# Redesigning a minibinder against a Bradyrhizobium integrase

The target is an integrase from Bradyrhizobium, possibly just one domain of it.

Target sequence: MADEPRIDIGRYFEKHGRKPSGRGYWVFRIVSPLATARDHELRMPEEMAFKEACERALEVAALRKSTRIVLLPE

Starting minibinder: SRPLTRRERREIRRLVRRYARRVRRASRAGALELIREFLRELERIGRKYGLQGNRAFSDTQSALYLFFFALLRQLFPGQ

Every structure and effect described here is computed, not measured.

## F69Q

Under the F69Q variant, interaction with the target is predicted to be disfavoured. F69, on the binder's third helix, packs against the target's E59 and L63. With glutamine there, no reliable pose emerges, perhaps because a polar amide is a poor partner for leucine. The starting design remains the running best.

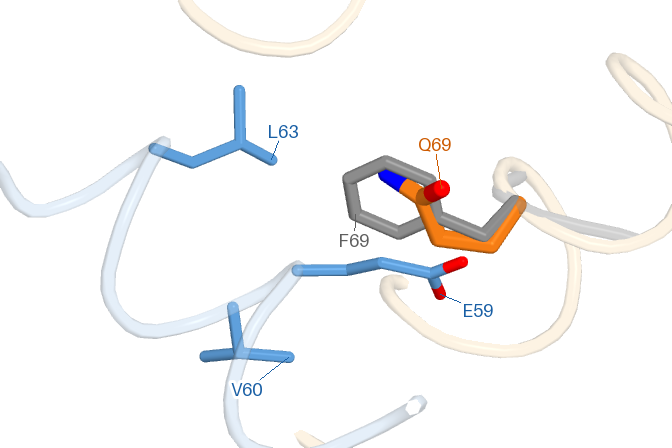
F69Q is overlaid on the earlier pose near target E59, V60 and L63, with the old side chain gray, the new one orange and target residues blue. In every panel, a dashed line is a polar contact in that particular model; the discussion ignores those that don't recur across predictions.

## R55G+S58E+Q61R+F69D

Judged against the running best, this variant's predicted hold on the target is looser. Along the binder's third helix, R55 originally lies against target R43, S58 grazes target H40 and E41, and Q61 rests on H40.

The new pose is uncertain, and the variant is dropped. Glycine may weaken the helix, and the new carboxylates could repel target E41 and E59, but no single substitution can be blamed.

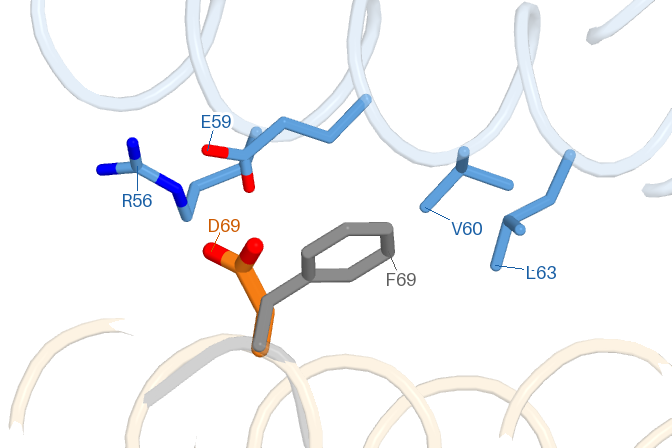
F69D is overlaid on the earlier pose beside target R56, E59, V60 and L63.

## R36N+E43K+Q52K+R73E

If the binder takes on these substitutions, its engagement is expected to be severely impaired. In the running best, second-helix R36 touches target L63 and loop residue Q52 touches target R38. Binder E43 and R73 form salt bridges with target R64 and E59, respectively.

Reversing both charges would turn those attractions into repulsions, while K52 would face an arginine. That is a plausible explanation, though there is no dependable pose to check it against. None is kept.

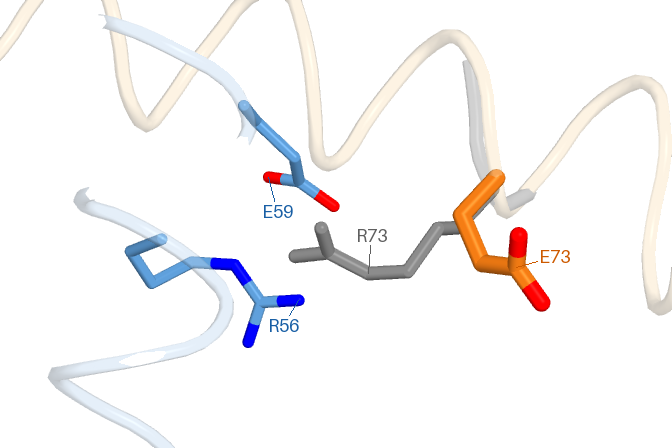
R73E is overlaid on the earlier pose next to target R56 and E59.

## I35D+E43D+D59N+Y65F

For this variant, the predicted outcome is a large loss of affinity. I35D puts a charge on the second helix beside target L63, and E43D shortens the side chain reaching target R64. On the third helix, D59N removes the charge paired with target R43. Y65F keeps the ring that lies on target H40, V60 and R64 but loses the hydroxyl bonded to R64.

The binder cannot be placed with confidence, and any of these could contribute. The starting design stays.

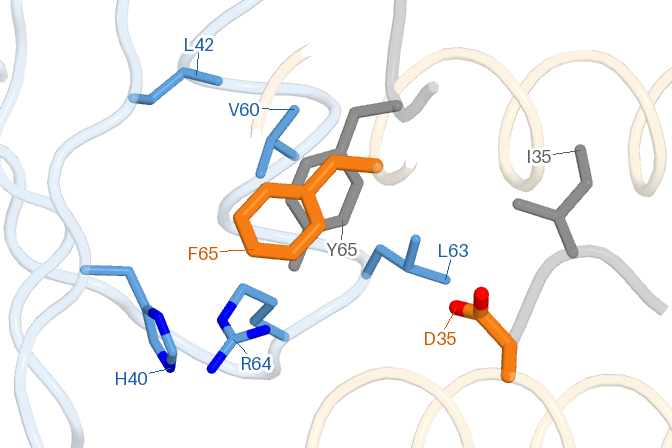
Y65F and I35D are shown with target H40, L42, V60, L63 and R64.

## R7E+V16A+G53D+Y65L

Introducing these substitutions is predicted to raise binding. In the binder's loop, G53 has no lasting contact, whereas D53 forms a salt bridge with target R38. L65 only brushes the surface that tyrosine covered and gives up its hydrogen bond to target R64. First-helix positions 7 and 16 make no steady contact before or after.

Nearby, binder I35 settles on target L63, L39 shifts from L63 to R64, and F69 reaches V60, while binder S62 loses its hydrogen bond to target H40. The salt bridge and repacking may both help, but neither is tested alone. All four substitutions enter the running best.

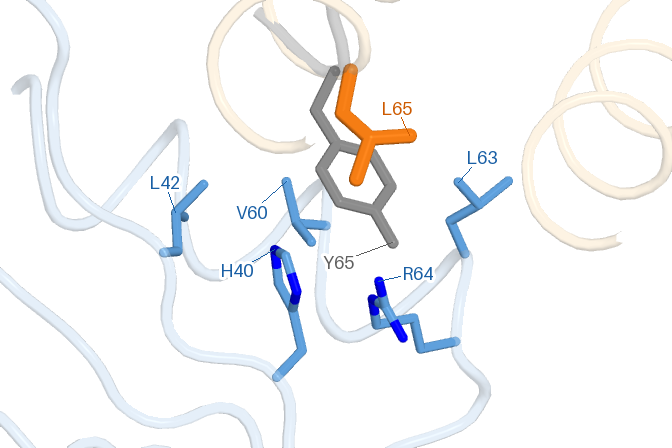
Y65L is shown among target H40, L42, V60, L63 and R64.

## A63R

The predicted effect of A63R on binding is roughly neutral. This third-helix alanine has no stable contact, while arginine reaches target P45. The added packing apparently offers little, so alanine stays.

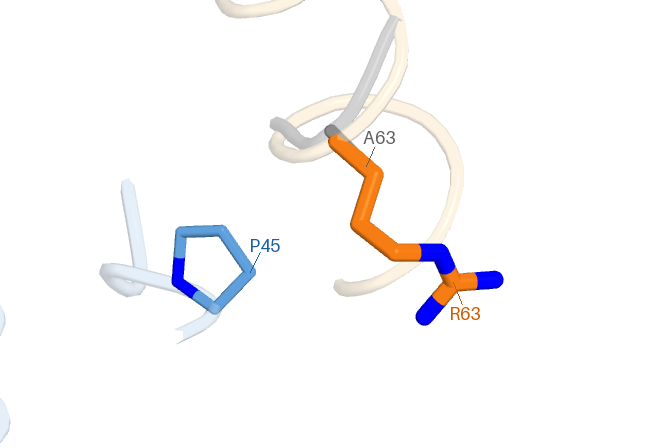
A63R is shown beside target P45.

## Y19T

Under Y19T, interaction with the target is predicted to be favoured. Neither residue at this first-helix position makes steady contact with the target. Binder Q61 gains a hydrogen bond to target H40, which suggests an indirect effect, but the contacts do not show how it arises. T19 is carried forward.

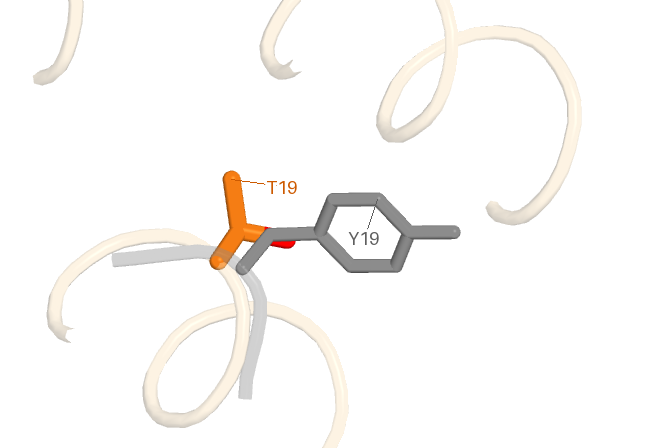
Y19T is shown, with no target residue close enough to draw.

## F69A

Against the running best, the F69A variant's modelled hold is much firmer. Phenylalanine presses on target E59, V60 and L63, whereas alanine only skims E59 and L63.

Elsewhere, binder R36 gains a hydrogen bond to the backbone of target A62 and packs against K65, and binder S62 recovers its bond to target H40. Binder L39 leaves target R64, D59 loses its salt bridge to target R43, and Q61 loses its bond to H40.

Removing the ring may let the helices seat better. Unlike the glutamine and aspartate tried earlier, alanine sheds bulk without bringing a polar group to this patch. F69A joins the running best.

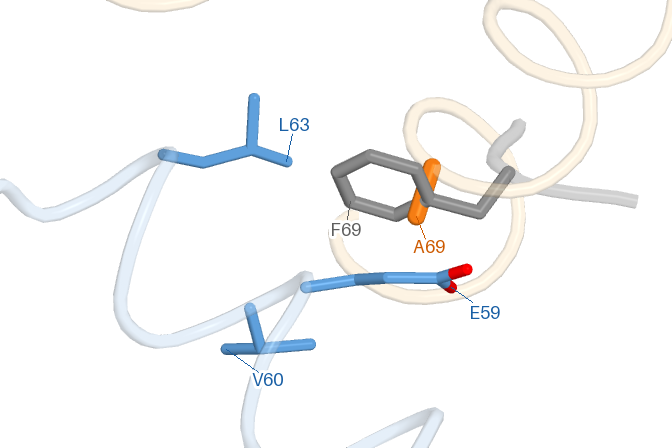
F69A is shown facing target E59, V60 and L63.

## A20V+G50R+S58N+L65Y

If the binder takes on this set, its predicted engagement is about the same. Where serine barely reached, N58 hydrogen-bonds to target H40 and the backbone of E41. Y65 covers target H40, V60 and R64, as leucine now does, and restores the bond to R64. Binder L39 and L66 also gain packing, while positions 20 and 50 stay out of contact.

The extra hydrogen bonds bring no net benefit, perhaps because they replace bonds to water or other substitutions offset them. The set is not kept.

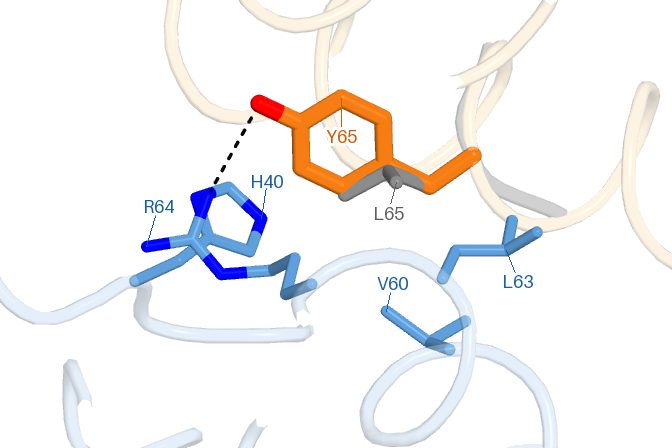
L65Y is shown with target H40, V60, L63 and R64.

## Q52I

For Q52I, the prediction is essentially no change in affinity. Both residues at this loop position lie against target R38, suggesting that the contact does not need an amide. Binder S62 stops packing on target L42, at no evident cost. Q52 stays.

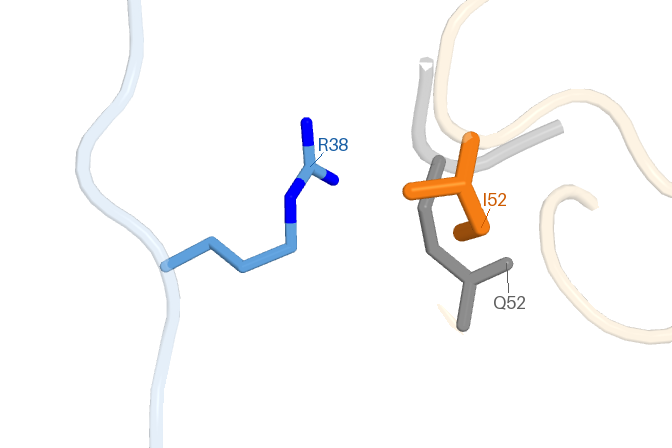
Q52I is shown next to target R38.

## L72Y

Introducing L72Y is expected to lower binding. Leucine, late in the third helix, lightly touches target L63, while tyrosine makes no lasting contact. The larger ring may fit poorly here, though so small a contact change explains little. L72 is retained.

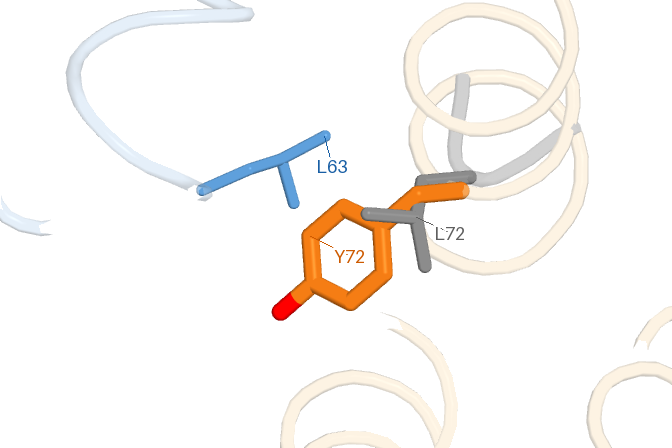
L72Y is shown near target L63.

## A69P

The computed effect of A69P on binding is negative. Proline packs more fully than alanine against target E59 and L63, but binder R73 loses its packing on E59. Proline lacks the backbone NH that a helix needs, so distortion, added bulk or both may be responsible. Alanine stays.

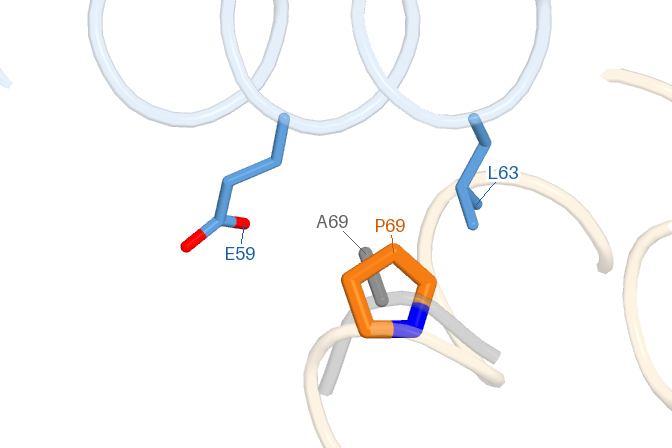
A69P is shown against target E59 and L63.

## G50R

Under G50R alone, the predicted interaction is largely unaffected. Neither residue at this loop position holds a contact, so the new charge seems to find no partner on the target. Binder S62 loses its packing on target L42, and the running best is unchanged.

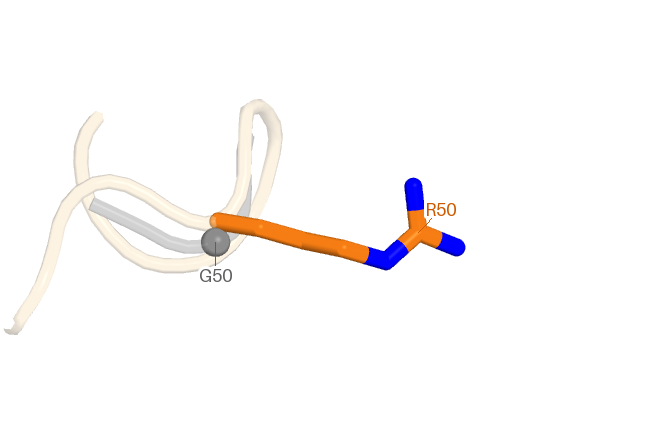
G50R is shown, with no target residue within drawing range.

## L39I

Compared with the running best, the L39I variant's modelled hold is neither clearly firmer nor looser. On the second helix, leucine touches target L63, and isoleucine touches both L63 and R64. Binder L65 loses R64 in turn, so the packing may simply be redistributed. L39 stays.

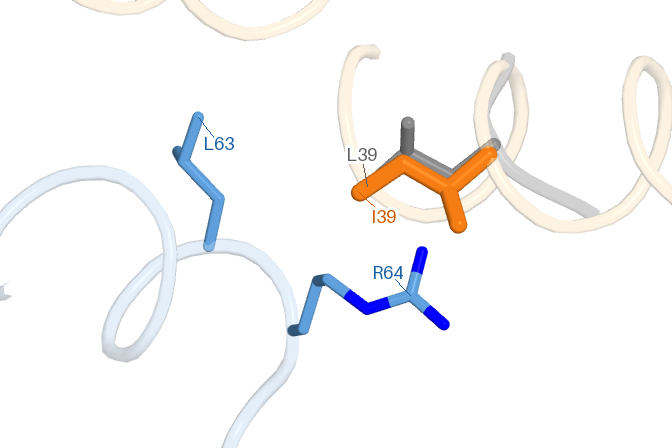
L39I is shown with target L63 and R64.

## Q52E

If the binder takes on Q52E, its engagement is expected to be preserved. Glutamate rests on target R38 as glutamine does, without forming a salt bridge. Binder D53 already pairs with that arginine, which may leave little for another acid to add. The substitution is not kept.

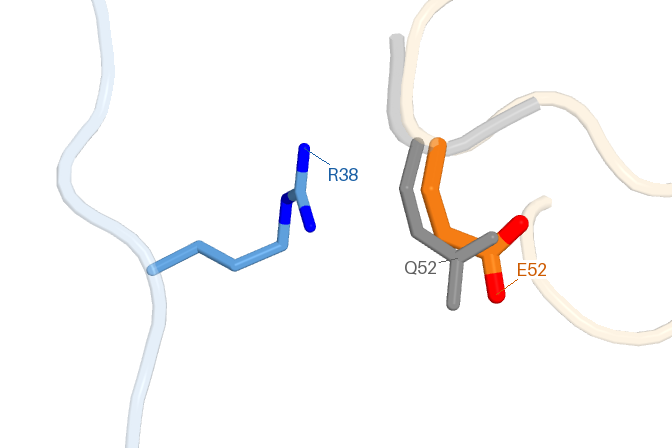
Q52E is shown beside target R38.

## A69V

For A69V, the predicted outcome is a loss of affinity. Valine packs on target E59 and V60, where alanine only grazes E59 and L63. Meanwhile binder S62 loses its hydrogen bond to target H40, and L65 loses contact with target R64. Even modest extra bulk seems to unsettle the helix's other contacts, so A69 remains.

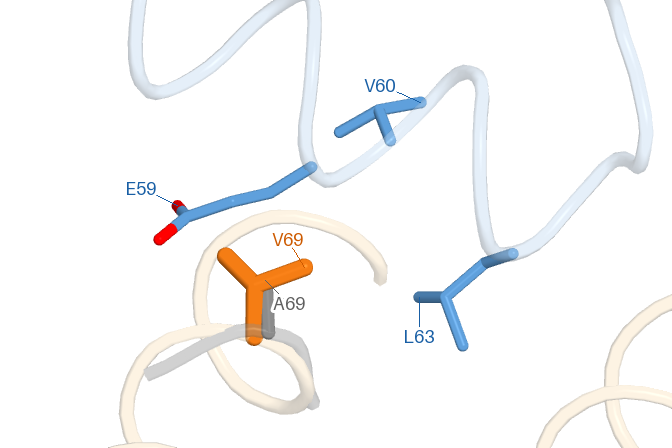
A69V is shown among target E59, V60 and L63.

## The overall best design

The best design carries R7E+V16A+Y19T+G53D+Y65L+F69A. Its interface is modelled confidently, and it is predicted to bind far better than the start.

Final sequence: SRPLTREERREIRRLARRTARRVRRASRAGALELIREFLRELERIGRKYGLQDNRAFSDTQSALLLFFAALLRQLFPGQ

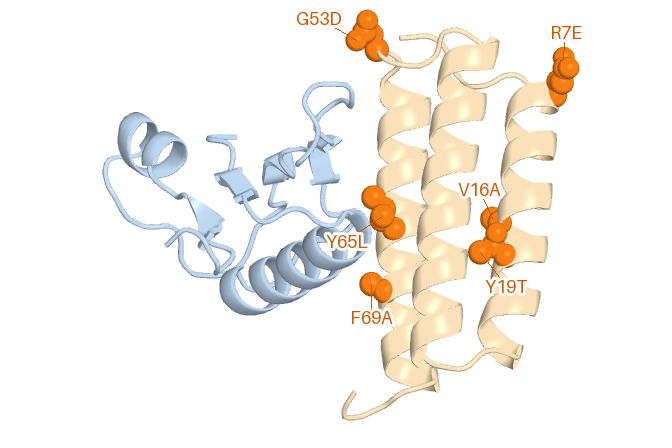
The final complex has the target in pale blue, the binder in pale orange and side chains that differ from the start as orange spheres.

## What this target wants

The predictions favour nonpolar side chains against the target's helix. Binder I35 and L39 cover target L63, L65 lies on target H40, V60 and R64, and L66 contacts target L42, M44, P45 and R56. Binder position 69 does best with alanine, the clearest single gain.

Polar contacts surround this packing. Binder S62 bonds to target H40 and the strand backbone at E41 and R43, and binder R36 bonds to the backbone of target A62 and L63. The favoured design has acids at 43 and 53 facing target R64 and R38, and arginine at 73 facing target E59, though none of these is tested alone. Binder position 52 tolerates glutamine, isoleucine or glutamate, and threonine is preferred to tyrosine at 19, away from the interface.

The predictions argue against larger or polar residues at binder position 69, tyrosine at 72 and, less certainly, reversing the salt-bridge charges. Added contacts alone are a poor guide, since several variants gain them with no predicted benefit.